Interviewer: The site on this DUF1844 domain-containing protein is mostly helical, with greasy side chains lying among charged ones. How does a binder cover the first kind while accommodating the second?

The target is: MTTADSHPFSTGPEPDDSQLEESMEALAEARRRLAEVPAEVVVVNHAMGLYELAAIHLTASPPDLAAAALSIDALACLVDGLGDRLGPDAAVLGDALSNIRLAFVQIKG

The starting minibinder, of 66 residues, is: SEKEIKRIILKGYLKLAKAFKKSKKKFIKEFKEKYGDDAEKELSIEVFIIFGPFRGSKELINILKN

Here is the predicted structure of the unmutated complex.
Amino acid sequence: MTTADSHPFSTGPEPDDSQLEESMEALAEARRRLAEVPAEVVVVNHAMGLYELAAIHLTASPPDLAAAALSIDALACLVDGLGDRLGPDAAVLGDALSNIRLAFVQIKG
Amino acid sequence: SEKEIKRIILKGYLKLAKAFKKSKKKFIKEFKEKYGDDAEKELSIEVFIIFGPFRGSKELINILKN
């Protein structure tokens, strides 16, 4: 079974011009469709990743408070700086920020 | 306690996960309406870029529950 480095657009062991052309066209089409995705959707998804990063560092043994603080501060910058520009998920991100801050404070003492 | 801290983090994370699933479902529905069902085969790249960071959440949920 091929590994994770077998890319969606990779060709088989013996590619021909037709297979390569199809892969390049698929990539170009995906890029065009991605340009149509509302930017706030992508930004919110990355903000959720910052929550995950903070949670990882807070639950490490021992907790890495410096890394968690950086992650939380990055999330806070997005929530506070962008506000309603984050779209309908802005409120849930704000709630999540409050929860991860509470966890941080309880660990720090 | 460590268990209480994990519960606080999990509570916030589950709210995010619910919102994420709702957003993903809406995106897929709208994509099918715009490009047709046959185009759904190509969604894996878009889904990865838009929702990929959240894909690792199963492992985090296990950590937070235990």

Designer: Substitutions let us explore that. Every structure and outcome here is a computational prediction, not a measurement.

Interviewer: The first round changes the binder's glycine 12 to alanine and phenylalanine 27 to tyrosine. What happens?

Designer: The modelled interface holds about level, so the start remains the running best. In the binder's first helix, Ala12 rests against target Tyr51, Ala96 and Asn99, which glycine only grazes, while either ring at 27 meets target Val37. A backbone hydrogen bond and a salt bridge disappear elsewhere, perhaps offsetting the added packing.

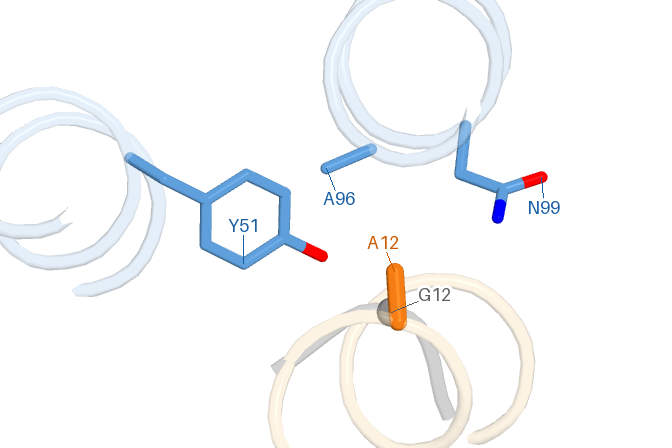
Glycine 12 (gray) to alanine (orange), with target Tyr51, Ala96 and Asn99 in blue. In every panel, a dashed line is a polar contact in that particular model; some don't hold up in repeat predictions, and the text doesn't count them.

Interviewer: And isoleucine 8 to glutamine with serine 23 to tyrosine?

Designer: That pair underperforms in silico. Ile8 lies against target Asn99 and Leu102, and Ser23 skims target Val41. The variant cannot be placed reliably, so lost hydrophobic contact is only a guess.

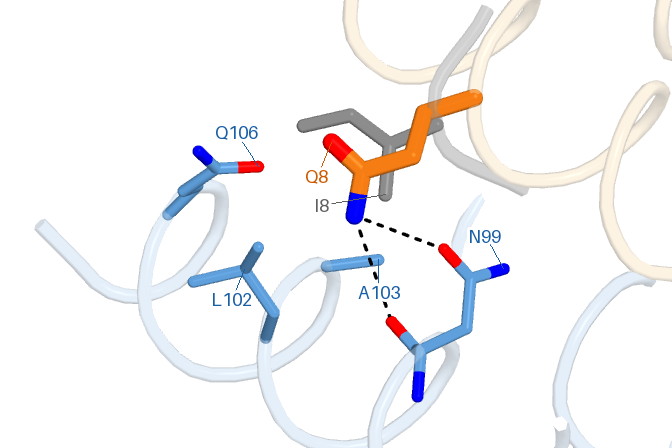
Isoleucine 8 to glutamine, near target Asn99 and Leu102.

Interviewer: What about glycine 12 to lysine and glutamate 42 to aspartate?

Designer: They are expected to hurt. Lysine may be too long for glycine's space beside target Tyr51, and aspartate shortens a second-helix side chain that touches target Arg33. The new arrangement is too uncertain to confirm either explanation.

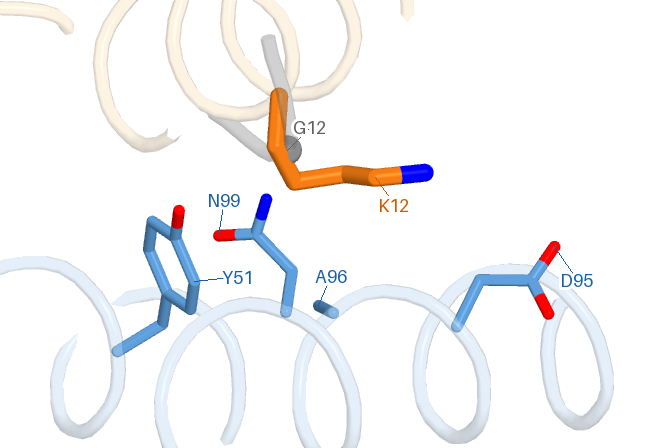
Glycine 12 to lysine, near target Tyr51, Asp95, Ala96 and Asn99.

Interviewer: Glutamate 4 to asparagine, with isoleucine 9 to phenylalanine?

Designer: The modelled interface deteriorates sharply. Glu4 hardly reaches target Gln106, whereas Ile9 nestles among target Tyr51, Ala55, Leu58, Ile100 and Ala103. A rigid ring may overfill that pocket, though no dependable structure shows it.

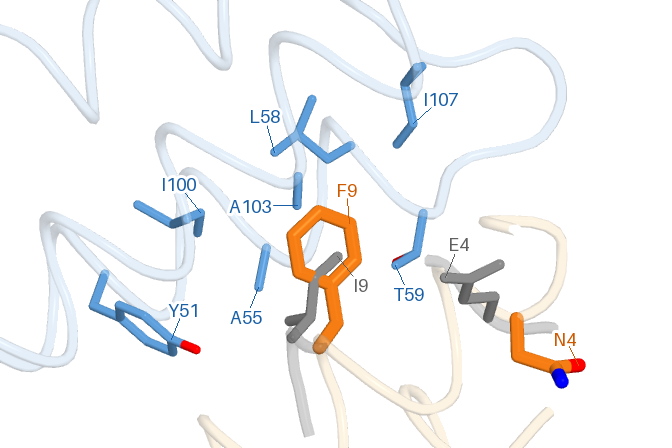
Isoleucine 9 to phenylalanine and glutamate 4 to asparagine, with target Tyr51, Leu58 and Ile100.

Interviewer: How about lysine 41 to glutamate and phenylalanine 48 to tyrosine?

Designer: This design outperforms the start in silico and becomes the running best. Neither second-helix position holds a consistent target contact before or after, so any effect seems indirect. Binder Pro53 and Phe54 now meet target His46 and Gly49 respectively, and binder Arg55 gains a backbone hydrogen bond to target Glu52, while binder Leu60 leaves target Glu52 and Ala55.

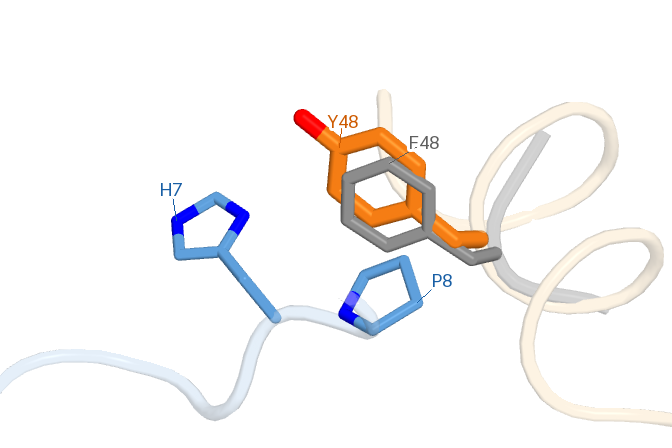
Phenylalanine 48 to tyrosine, with target His7 and Pro8.

Interviewer: On that background, leucine 16 to glutamine and glutamate 42 to aspartate?

Designer: Together they are expected to hurt badly. Leu16, in the first helix, sits among target Met48, Tyr51, Val92, Leu93 and Ala96. Glutamine loses Leu93 and brings a polar amide into oily surroundings. Neither residue at 42 engages the target persistently, so I suspect position 16, but this round cannot separate them.

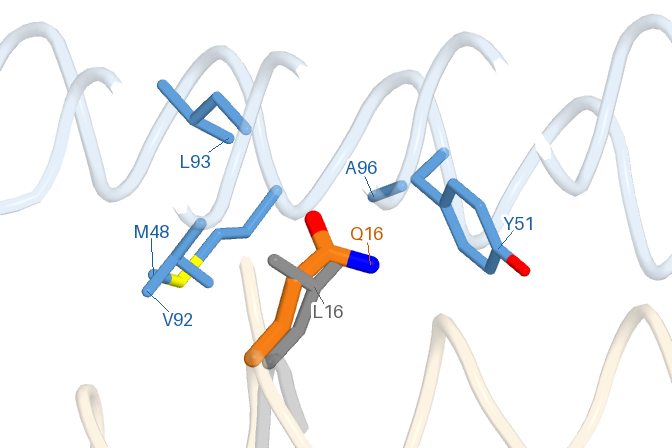
Leucine 16 to glutamine, among target Met48, Tyr51, Val92, Leu93 and Ala96.

Interviewer: What comes of lysine 34 to tyrosine and tyrosine 35 to asparagine?

Designer: The variant underperforms by a wide margin in silico. Lys34 forms a salt bridge with target Glu36, while Tyr35 hydrogen-bonds to that glutamate and leans on target Arg33. Neither replacement keeps hold of the target, plausibly because one lacks the charge and the other the reach.

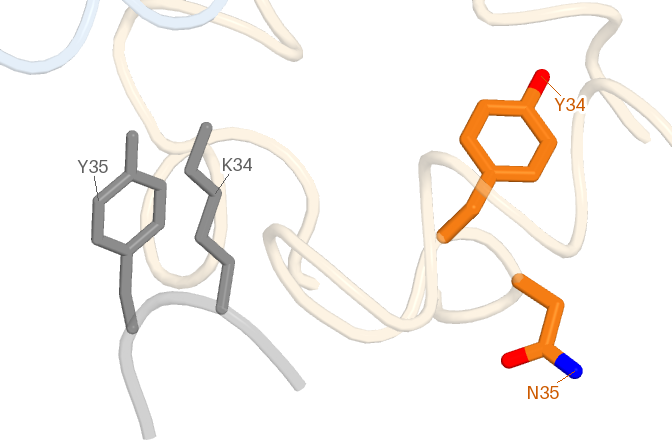
Lysine 34 to tyrosine and tyrosine 35 to asparagine, with the old binder overlaid on the new pose.

Interviewer: And glutamate 42 to alanine alone?

Designer: The modelled interface deteriorates. Neither side chain has a lasting target partner, so direct contacts don't explain it. Packing shifts elsewhere, with binder Leu16 losing target Tyr51 and binder Ala19 gaining target Val92.

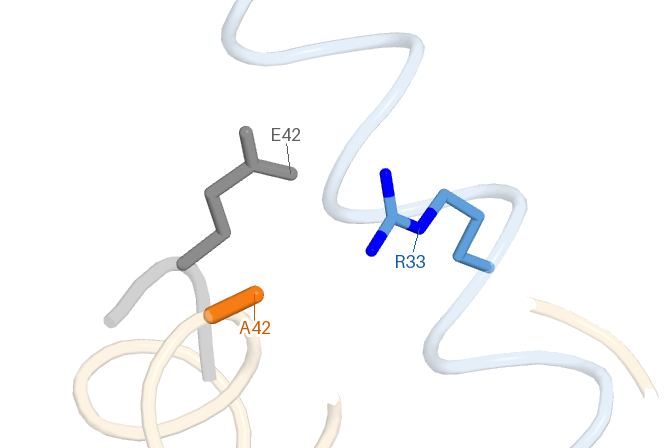
Glutamate 42 to alanine, with target Arg33.

Interviewer: What does isoleucine 5 to valine do?

Designer: It ties in silico, roughly, and the running best keeps isoleucine. Both side chains touch target Ala103, Gln106 and Ile107 from early in the first helix, so isoleucine's extra carbon appears dispensable.

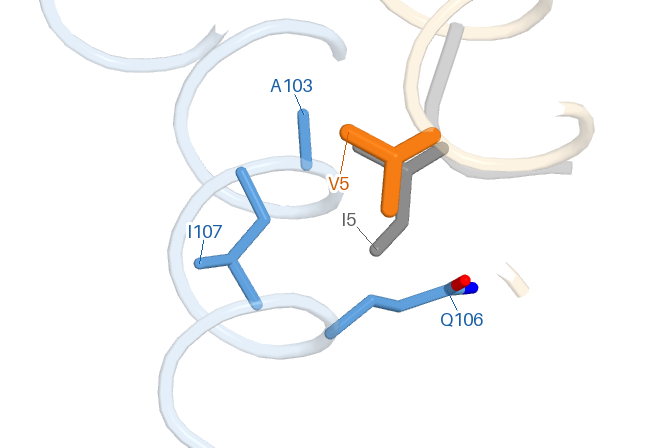
Isoleucine 5 to valine, beside target Ala103, Gln106 and Ile107.

Interviewer: And leucine 16 to glutamine by itself?

Designer: The modelled interface deteriorates severely, even with Glu42 intact. Contact with target Leu93 again vanishes while the other neighbours remain. Burying an amide probably costs hydrogen bonds to water that this hydrophobic patch cannot replace.

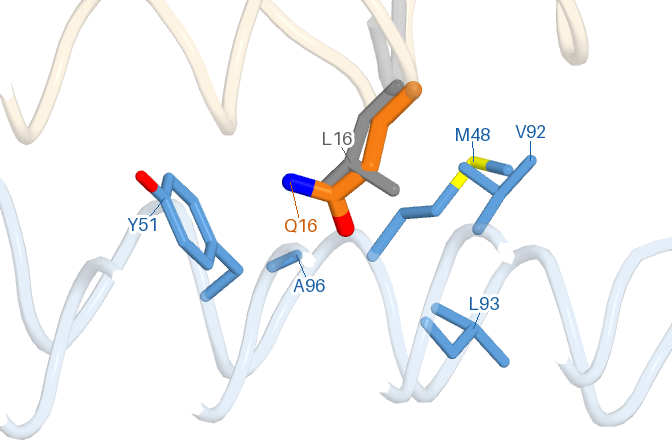
Leucine 16 to glutamine, with target Met48, Val92 and Leu93.

Interviewer: Next, glutamate 4 to tyrosine and glycine 12 to threonine?

Designer: These are expected to hurt considerably. Tyr4 gives up glutamate's faint contact with target Gln106. Thr12 presses on target Tyr51 and Ala96 and hydrogen-bonds to Asn99, yet binder Ile9 loses target Ala55 and Leu58. The branched threonine may wedge the helices apart, although its effect isn't isolated.

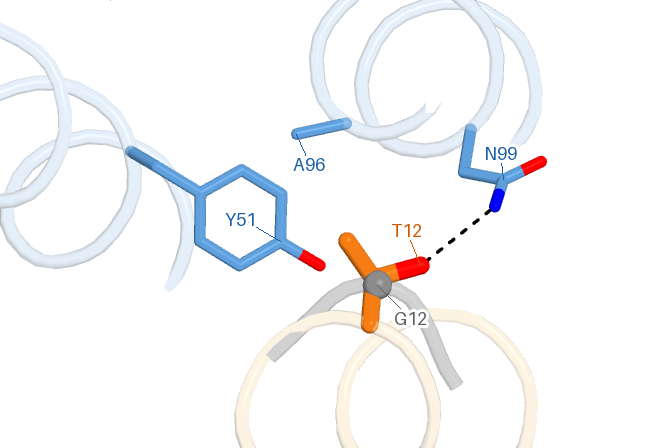
Glycine 12 to threonine, facing target Tyr51, Ala96 and Asn99.

Interviewer: Phenylalanine 31 to glutamine?

Designer: It underperforms the running best in silico. Phe31, on the first helix, lies against target Arg33, whereas glutamine merely brushes Arg33 and Glu36. An aromatic face likely offers arginine a better resting surface than a flexible amide does.

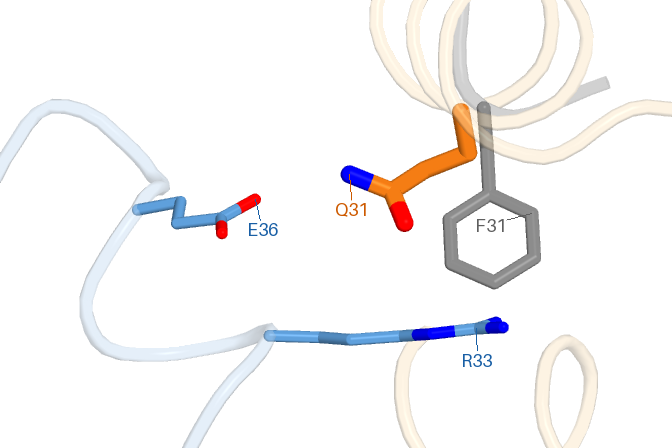
Phenylalanine 31 to glutamine, near target Arg33 and Glu36.

Interviewer: What of leucine 16 to tryptophan with phenylalanine 20 to valine?

Designer: The modelled interface deteriorates greatly. Trp16 keeps target Met48 and Val92 and reaches Val44, but loses Tyr51, Leu93 and Ala96. Phe20 covers target Asn45 and Met48, while valine just grazes Asn45. Tryptophan may be too bulky to sit as leucine does, though valine could share the blame.

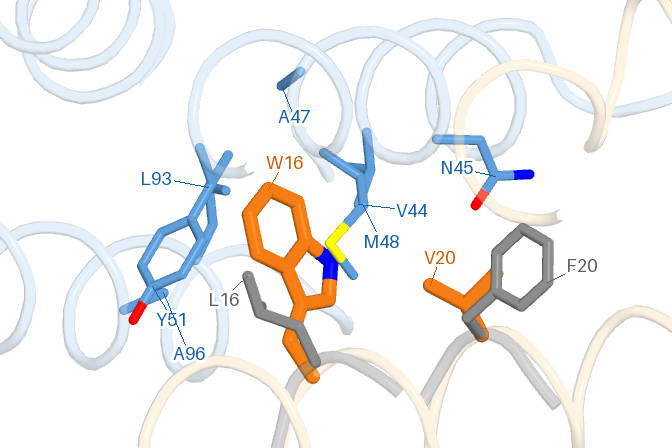
Leucine 16 to tryptophan and phenylalanine 20 to valine, with target Val44, Asn45, Met48 and Tyr51.

Interviewer: Glycine 12 to asparagine, plus phenylalanine 27 to tryptophan?

Designer: In silico, that underperforms heavily. Asn12 hydrogen-bonds to target Asn99, and Trp27 extends beyond target Val37 to Pro38 and Val41. But binder Ile8 loses target Asn99 and Leu102, and binder Ile9 loses target Leu58. As in the threonine round, new contacts seem to come at the expense of the first helix's seating.

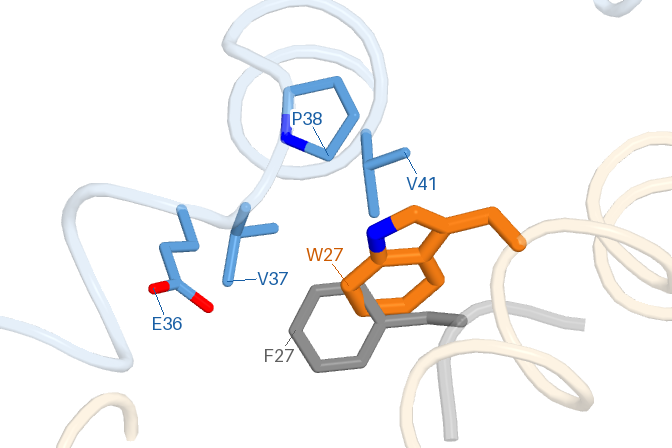
Phenylalanine 27 to tryptophan near target Val37, Pro38 and Val41, with the old binder overlaid on the new pose.

Interviewer: And arginine 55 to leucine?

Designer: The modelled interface improves greatly, giving a new running best. This loop position keeps its backbone hydrogen bond to target Glu52, and leucine adds packing against that residue. Arginine might seem the natural partner for glutamate, but it shows no salt bridge here. Leucine may do better by covering the glutamate's carbon stem.

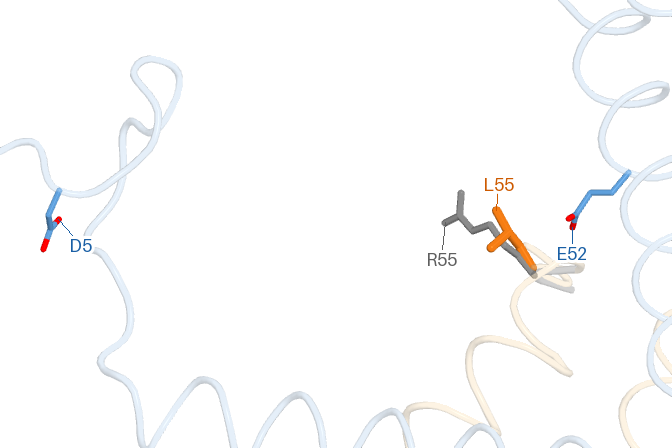
Arginine 55 to leucine, with target Asp5 and Glu52.

Interviewer: What about phenylalanine 20 to histidine and alanine 39 to lysine?

Designer: They are expected to help, and both are kept. His20 retains target Met48 but releases Asn45. In a binder loop where alanine has no regular partner, Lys39 forms a salt bridge with target Glu29, despite the positive Arg33 nearby. Binder Glu41 gains a hydrogen bond to target Ser23, while binder Lys34 and Tyr35 lose their bonds to target Glu36. The trade appears favorable, but neither substitution can take sole credit.

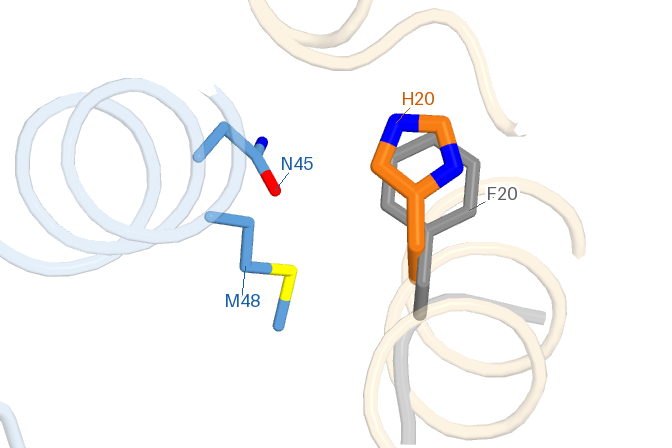
Phenylalanine 20 to histidine, beside target Asn45 and Met48.

Interviewer: Which design is best overall?

Designer: That one, carrying Glu41, Tyr48, Leu55, His20 and Lys39. It far outperforms the start in silico, and its interface is predicted with confidence.

Its sequence is: SEKEIKRIILKGYLKLAKAHKKSKKKFIKEFKEKYGDDKEEELSIEVYIIFGPFLGSKELINILKN

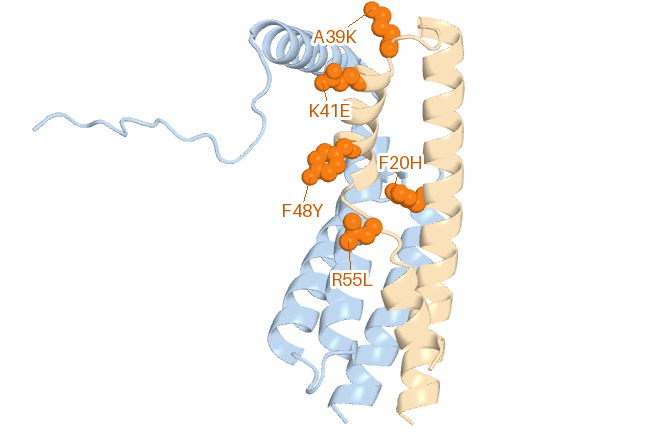
The final complex, with the target pale blue, the binder pale orange and the substituted side chains as orange spheres.

Interviewer: So what does this target want from a binder?

Designer: The predictions favor a closely seated first helix with medium-sized hydrophobic side chains: isoleucine or valine at 5, isoleucine at 8 and 9, and leucine at 16, in the patch around target Met48 and Leu93. Position 12 seems best kept to glycine or alanine. Aromatic residues at 31 and 35 suit target Arg33.

Beyond that helix, they favor leucine at 55 against target Glu52, and the pairs Glu41 with Tyr48 and His20 with Lys39. Binder Ile45, Ile49 and Ile50 cover the target around Ala30 and Leu34, though no round tests them.

They argue against glutamine at 16 or 31 and alanine at 42 and, less certainly because those substitutions come in pairs, against extra bulk at 9, 12 or 16 and swapping out Lys34 and Tyr35. On this target, a new hydrogen bond is not expected to make up for disturbed hydrophobic packing.